Side-chain requirements for a nanobody against YjcQ

The site considered here on the YjcQ protein of Coriobacteriia posed a problem of mixed chemistry. Its helices and loops set aliphatic and aromatic groups among charged side chains and exposed backbone, so a binder had to cover nonpolar surface while leaving polar groups with a partner or with access to water.

Target sequence: MARDDMHVIMYTILKYLYECLKSGIDPDPLKFSAEALGINERYWTAIVADLANRGYIRGVVVVHKPSGDVVQVVNPSVTIEGVEFMMENSMMQKALDFVKEAKSAIPFV

Starting nanobody: QLQLVESGGGLVQAGGSMRLSCAASHNFFGYIMGWHRQAPGKQRELVAKILVDVTVYADSVKGRFTISRDNTKNTVYLQMNSLKVEDTAVYYCAALRIVTRETYWGQGTQVTVSS

Modelled complex:
């Protein structure tokens, strides 16, 4: 059974920022922290940096250090490109369809 | 590790309403949150689940139950309307961590629907 956790995590971030934008609420970066998303800090940094580099979110600074990249989130928001990616990307939609269909998945113990 | 505590269960008459709450120990954005139930003599079954705004319901509860979340309170709700005797069960809050597929369970809360 294939699982695309990366696209699900990206959806979670983009959707939160989009809901904040529609509601006129300043996003809280702690709502999509590595802990909140249940992922390690290096994976979080990679995902957020990629979203920013692709122009799907803004208000994020990627600092390149000898010890590795550091992501600083100041006032994040989703872009039009990010919304379109969230709504139209086929791999993201497949990942979400798997989440929807998992109600029939065999329970693991 | 994410910890879950259910509340809001009790006795209700058929046709009535009840809201269950599940308080989480921290933010659960990277988790599929859900409600399961287990009636006497039956296996535990999915009632509803939610990831951000994506929701799924068991056919037996569609149109009567609503799962929701409060982003400010780390809490997931199950609003149960038009309750039937068949809805009598222990209801469990569950969280599936997307990255590991590990499931965390609450202690359960009893819902009893009397005719």
């Amino acid at each position: 059974m294939a699982r695309d956790d990366m696209h699900v995590i990206m959806y979670t971030i983009l959707k939160y920022l989009y809901e904040c934008l529609k509601s006129g609420i300043d996003p809280d970066p702690l709502k999509f922290s590595a802990e909140a998303l249940g992922i390690n800090e290096r994976y979080w940094t990679a995902i957020v940096a990629d979203l920013a580099n692709r122009g799907y979110i803004r208000g994020v600074v990627v600092v390149h250090k000898p010890s590795g990249d550091v992501v600083q989130v100041v006032n994040p928001s989703v872009t039009i490109e990010g919304v379109e990616f969230m709504m139209e990307n086929s791999m993201m939609q497949k990942a979400l369809d798997f989440v929807k269909e998992a109600k029939s998945a065999i329970p693991f113990v | 590790q994410l910890q879950l505590v259910e509340s809001g269960g009790g006795l209700v008459q058929a046709g009535g309403s009840m809201r269950l709450s599940c308080a989480a120990s921290h933010n659960f954005f990277g988790y599929i949150m859900g409600w399961h139930r287990q009636a006497p003599g039956k296996q535990r079954e999915l009632v509803a689940k939610i990831l951000v705004d994506v929701t799924v319901y068991a056919d037996s509860v569609k149109g009567r139950f609503t799962i929701s979340r409060d982003n400010t309170k780390n809490t997931v709700y199950l609003q149960m309307n038009s309750l039937k005797v068949e809805d009598t069960a222990v209801y469990y809050c569950a969280a599936l961590r997307i990255v590991t597929r590990e499931t965390y369970w609450g202690q359960g809360t009893q819902v009893t629907v009397s005719s």

Each step mutated the best design so far, called the template, and residues were numbered sequentially along each chain rather than by an antibody scheme. All structures and effects on binding were computed predictions, presumably reasonable but never measured.

1. I32T was predicted to be tolerated, and the template stayed as it was. In the binder's CDR1, Ile32 had rested against target Val99, whereas threonine met target Phe108, and binder Phe29 lost a backbone hydrogen bond to target Ala36. The new contact may have offset the losses.

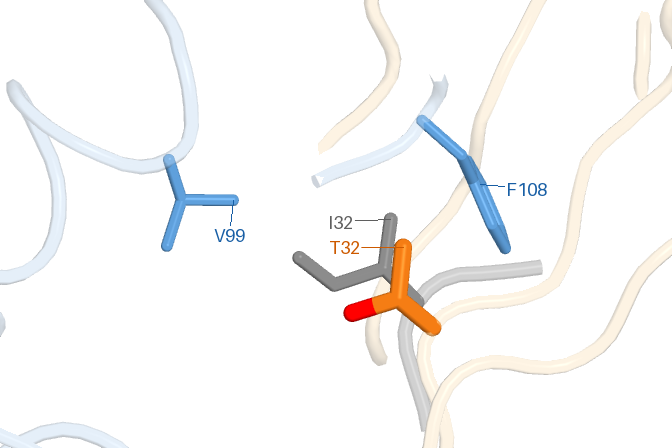
I32T near target Val99 and Phe108, with the old side chain gray, the new one orange and target residues blue. These views use one predicted model apiece and draw its polar contacts as dashes; a bond that most other predictions lack is treated as absent in the text.

2. R101K made no appreciable difference to the prediction and was not kept. Arg101 of CDR3 lay against target Arg3, pairing like charges, while lysine made no lasting contact. Relief of repulsion perhaps balanced the lost packing.

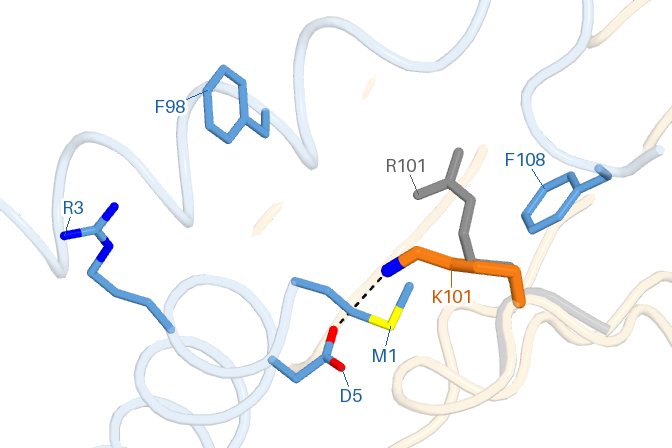
R101K with target Arg3, Asp5 and Phe108.

3. F29K/R101Y was predicted to be severely damaging. Binder Phe29 had lain against target Thr12, Tyr16 and Lys31, and binder Arg101 against target Arg3, but the variant could not be placed reliably. Burying a charge at position 29 was a plausible cause, although neither mutation was tested alone.

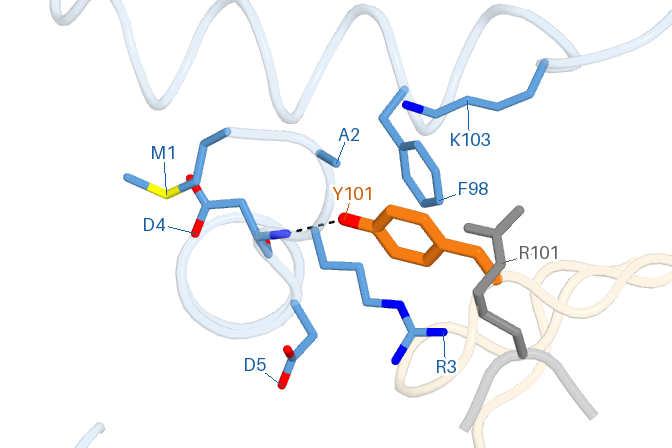
R101Y with target Met1, Arg3 and Asp5.

4. G30Y/D53K came out far behind, with no dependable binding geometry. Binder Gly30 had shared a backbone hydrogen bond with target Ala36, while Asp53 of CDR2 had formed a hydrogen bond to target Tyr11 and a salt bridge to Lys15. Either replacing the glycine or setting a positive charge beside that lysine could have been responsible.

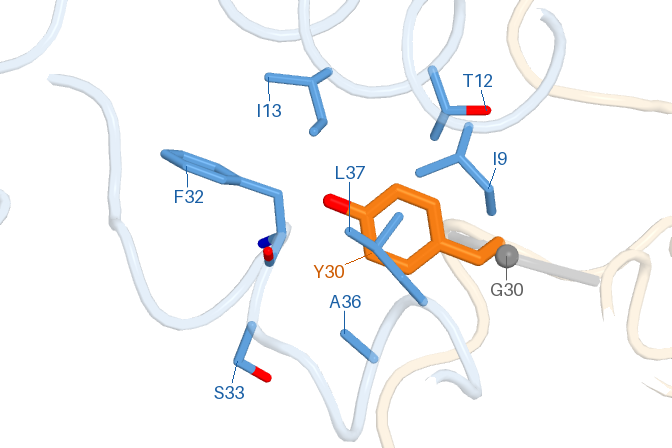
G30Y laid onto the earlier design's pose, with target Thr12, Phe32, Ala36 and Leu37.

5. I98V was superior by the score and became the template. The shorter CDR3 side chain still met target Asp5 and Val8, although a backbone hydrogen bond to target Arg3 disappeared. These contacts did not explain the gain.

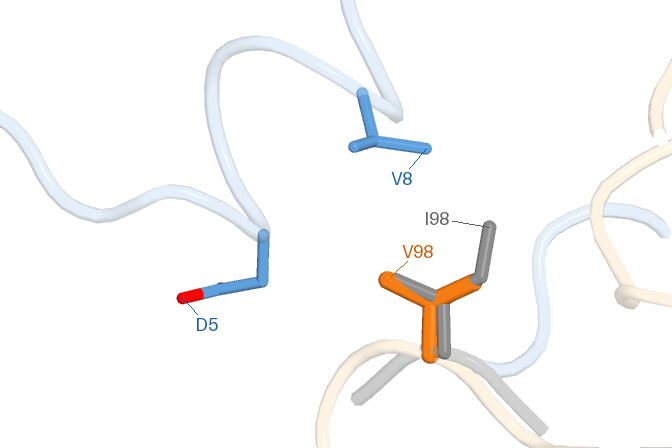
I98V with target Asp5 and Val8.

6. The predicted effect of F28L was strongly negative. Binder Phe28 had only grazed target Ala36, yet leucine left the complex without a reliable arrangement. The ring may have supported the shape of CDR1, a role that target contacts would not reveal.

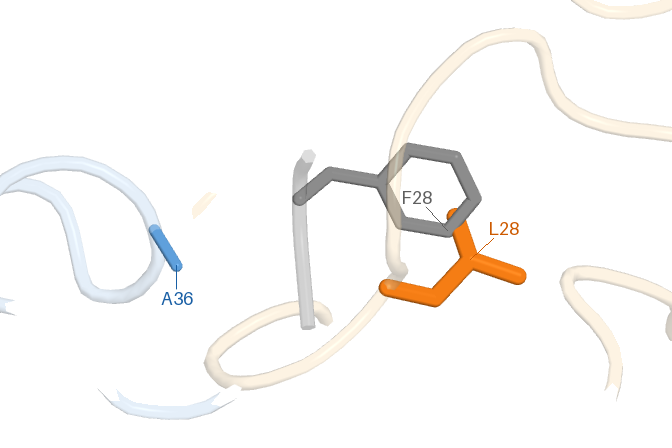
F28L with target Ala36.

7. T103V came out level with the template and was set aside. Binder Thr103 had only brushed target Ile106, and valine found no steady partner, so exchanging a hydroxyl for a methyl group apparently mattered little.

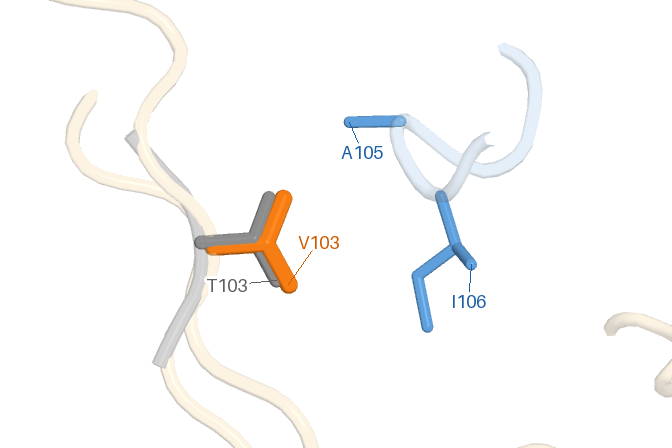
T103V with target Ala105 and Ile106.

8. G30M/Y31L was inferior by the score. Methionine reached target Thr12, Tyr16, Lys31, Phe32 and Leu37 but lacked glycine's backbone bond to Ala36, and leucine lost tyrosine's contact with target Gly38. The binder shifted, gaining contacts elsewhere while its His26, Asn27 and Phe29 each lost one. The added nonpolar contact seemingly did not repay the disturbance to CDR1.

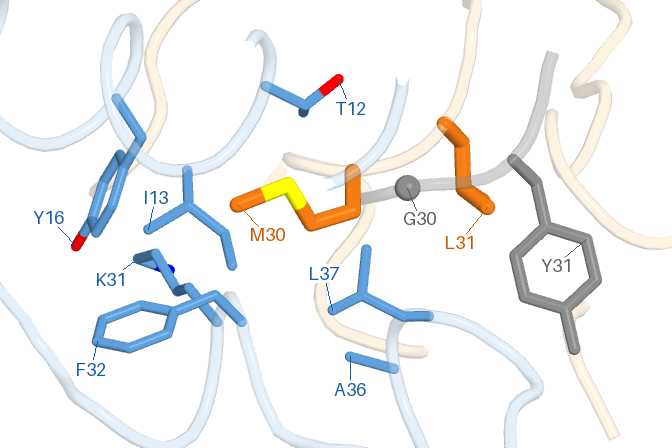
G30M/Y31L with target Thr12, Tyr16, Phe32 and Leu37.

9. Y31T fell behind in the prediction. Threonine did not maintain the ring's contact with target Gly38, binder Arg97 lost its hydrogen bond to that residue's backbone, and binder His26 left target Glu35. The tyrosine thus appeared to organize its neighbors.

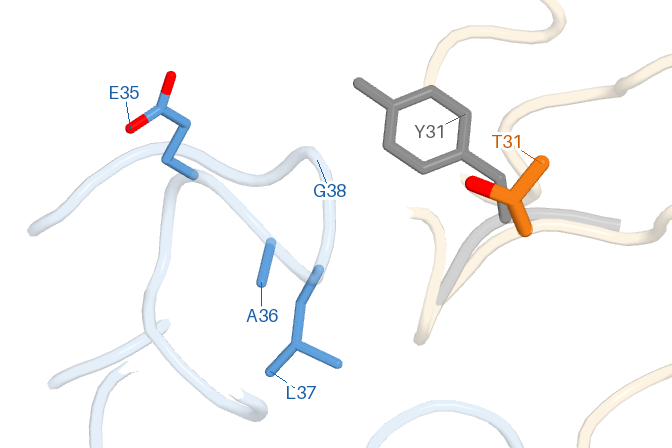
Y31T with target Glu35 through Gly38.

10. V52W was predicted to be highly damaging. Val52 of CDR2 had fitted against target Thr12 and Lys15, and no credible complex emerged with tryptophan. The indole was probably too large for a position so close to the helix.

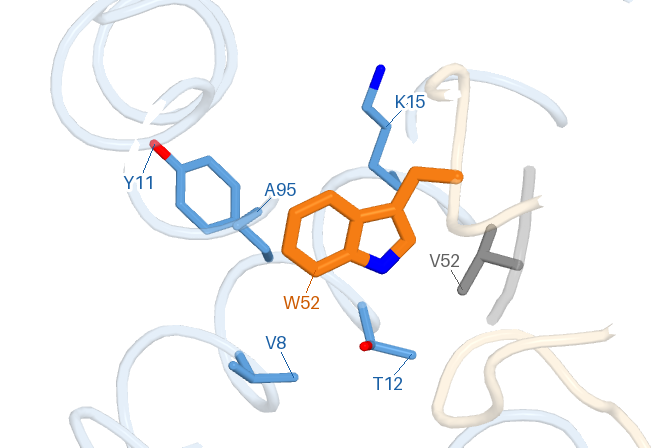
V52W with target Tyr11, Thr12 and Lys15.

11. Y31R was markedly inferior by the score. Arginine traded the contact with target Gly38 for a hydrogen bond to the backbone of target Glu35, from which binder His26 again withdrew. A flexible, charged chain seemed a poor substitute for the flat ring.

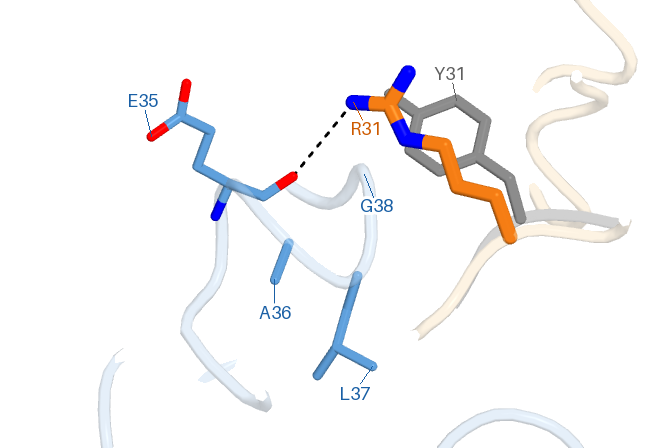
Y31R with target Glu35 through Gly38.

12. For I32K, the predicted effect was sharply negative. Binder Ile32 had touched target Val99, and the lysine variant had no trustworthy placement. Since threonine had been tolerated, charge or length in these nonpolar surroundings was a likelier cause than polarity alone.

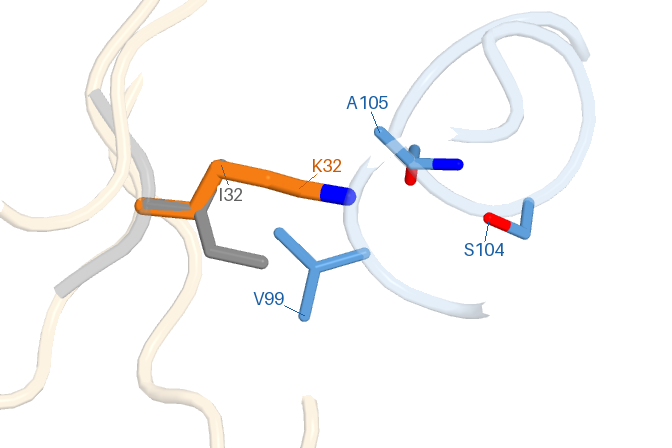
I32K laid onto the earlier design's pose, with target Val99, Ser104 and Ala105.

13. Y31R/R97Y came out far behind the template. Binder Arg31 again bonded to the backbone of target Glu35, and both mutated positions lost their hold on target Gly38. Binder Leu96 gained a contact with target Pro107, but the pair fared poorly, much as Y31R had alone, leaving the separate effect of R97Y unknown.

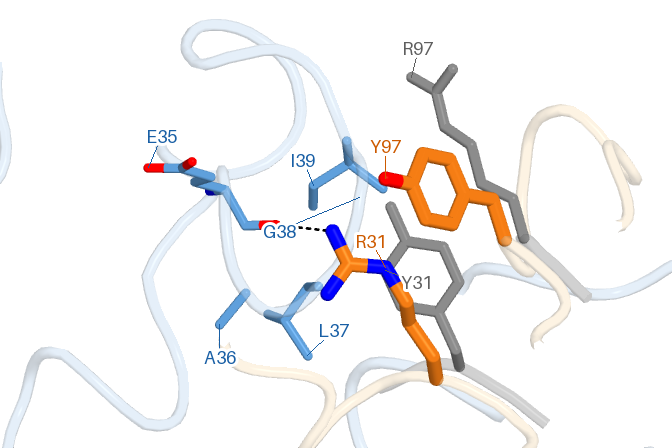
Y31R/R97Y with target Glu35 through Ile39.

14. G30S was predicted to be very damaging. Binder Gly30 had bonded to the backbone of target Ala36, whereas the serine variant could not be positioned with confidence. As the larger methionine had done less harm in step 8, albeit with a second mutation, glycine's conformational freedom offered a better explanation than size alone.

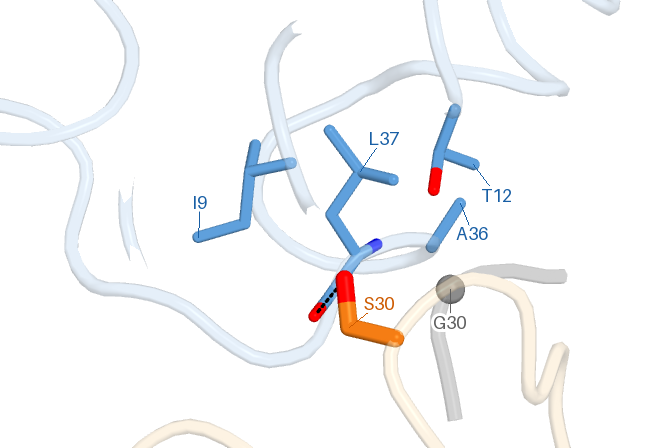
G30S with target Ile9, Thr12, Ala36 and Leu37.

15. F29L was predicted to be strongly advantageous and joined I98V in the template. Leucine kept the contacts with target Thr12 and Tyr16, exchanged Lys31 for Phe32 and Leu37, and made a backbone hydrogen bond to Ala36 that the preceding template lacked. The branched chain probably settled into this hydrophobic patch better than the rigid ring. Binder Asn27, Arg44 and Leu51 also gained contacts.

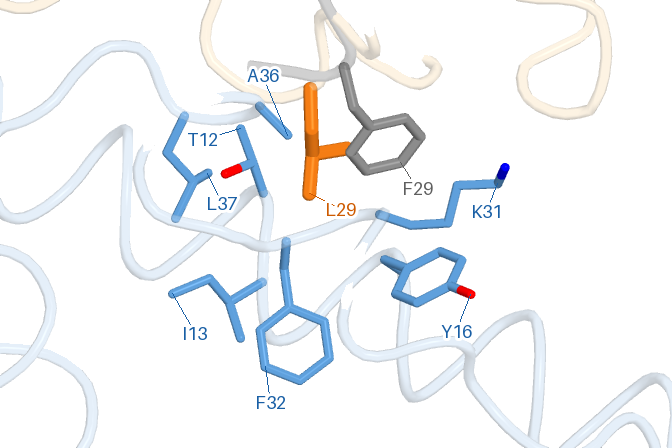
F29L with target Thr12, Tyr16, Phe32 and Leu37.

16. L29S was far inferior to the new template by the score. Serine kept the bond to target Ala36 and added one to the backbone of Lys31, but gave up leucine's nonpolar contacts, and the binder shifted. Hydrogen bonding apparently could not replace filling the patch.

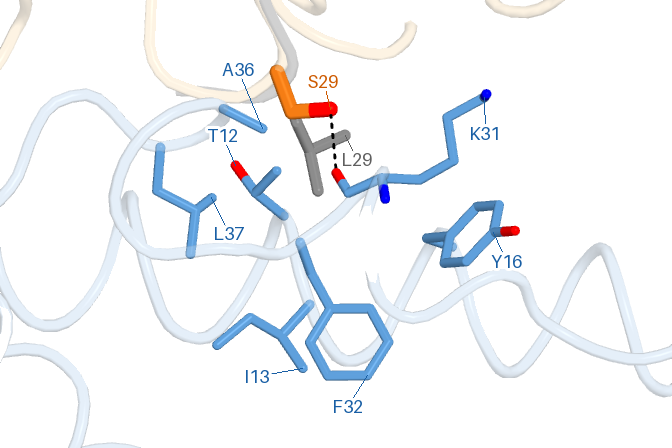
L29S with target Tyr16, Lys31, Ala36 and Leu37.

17. The predicted effect of L51I was negative. Leu51 of CDR2 had spanned target Thr12 and Val99, whereas isoleucine reached only Thr12, and binder Arg44, Leu96 and Thr103 lost contacts too. Because the two side chains are isomers, the position of the branch presumably mattered.

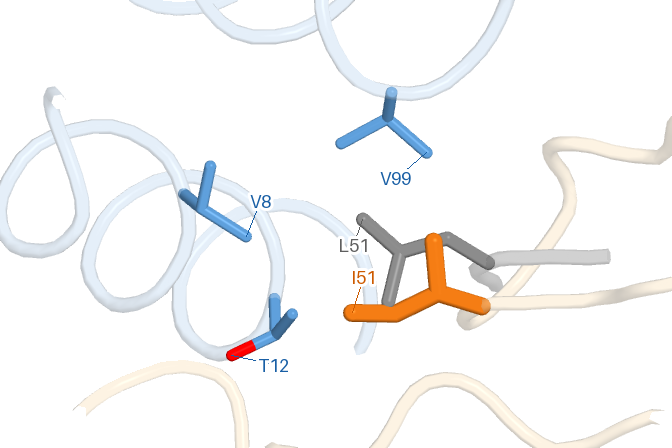
L51I with target Val8, Thr12 and Val99.

18. L96N was neutral in the prediction and was not carried forward. This CDR3 position exchanged nonpolar contact with target Ala102 for a hydrogen bond to target Arg3. Gains and losses, here and elsewhere, appeared to cancel.

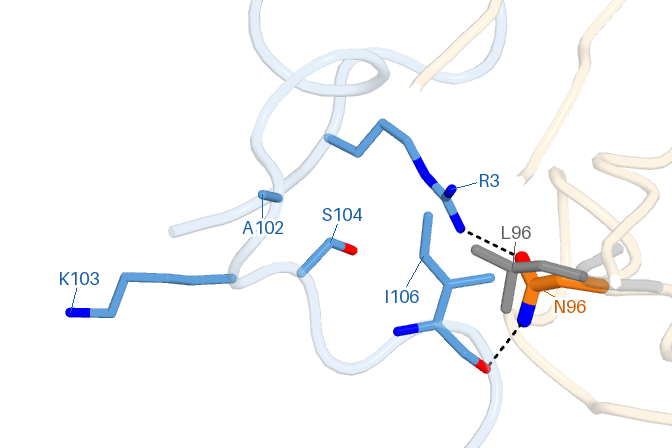
L96N with target Arg3 and Ala102.

19. V56A/V99A came out ahead and was retained. Binder Ala56 preserved valine's contact with target Lys100, while binder Ala99 only skimmed target Asp5, Ile9 and Ile39, against which valine had rested. Although some other contacts lapsed, binder Asn27 gained a hydrogen bond to target Lys31, and binder Ile32 and His36 reached target Phe108 and Pro107, respectively. Smaller side chains may have let the binder seat better, but neither mutation could be credited separately.

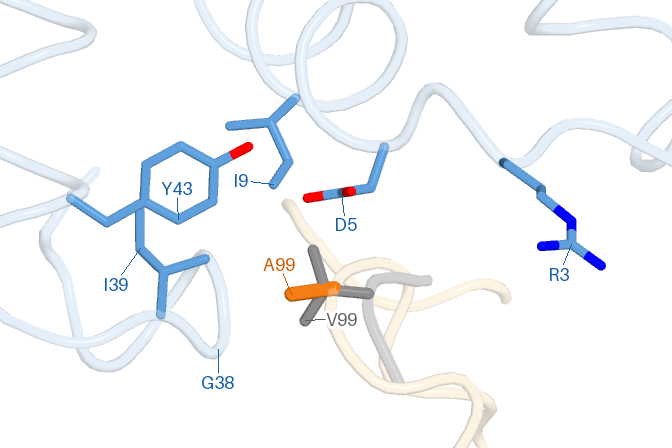
V99A with target Asp5, Ile9, Gly38 and Ile39.

The best design overall carried F29L/V56A/I98V/V99A. It was far superior to the start by the score, and its interface was predicted with confidence.

Final sequence: QLQLVESGGGLVQAGGSMRLSCAASHNFLGYIMGWHRQAPGKQRELVAKILVDVTAYADSVKGRFTISRDNTKNTVYLQMNSLKVEDTAVYYCAALRVATRETYWGQGTQVTVSS

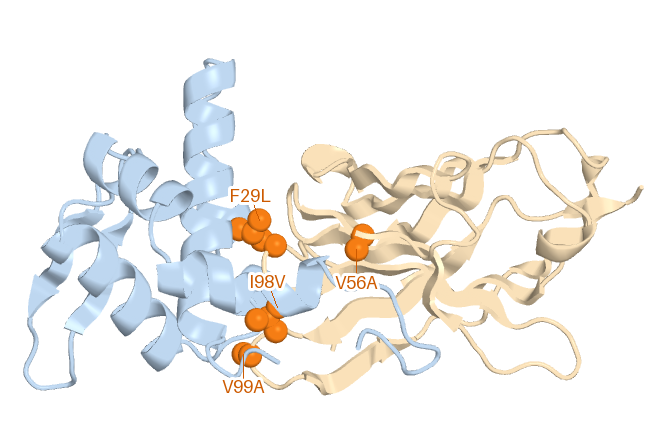
The final complex, with the target pale blue, the binder pale orange and side chains that differ from the start as orange spheres.

The predictions favored a binder anchored through CDR1, with leucine at 29 among target Thr12, Tyr16, Phe32 and Leu37, glycine at 30 bonded to the backbone of target Ala36, and tyrosine at 31 over target Gly38. They also favored keeping binder Phe28 and an uncharged residue at 32. In CDR2, the preferred pattern was leucine at 51, a compact valine at 52 and, less certainly, aspartate at 53 facing target Lys15. Valine at binder position 98 and paired alanines at 56 and 99 were preferred, while positions 96, 101 and 103 tolerated the single mutations tried. The predictions argued against positive charge at 31 or 32, great bulk at 52, any tested replacement of Gly30, and trading the nonpolar fit at 29 for an extra hydrogen bond.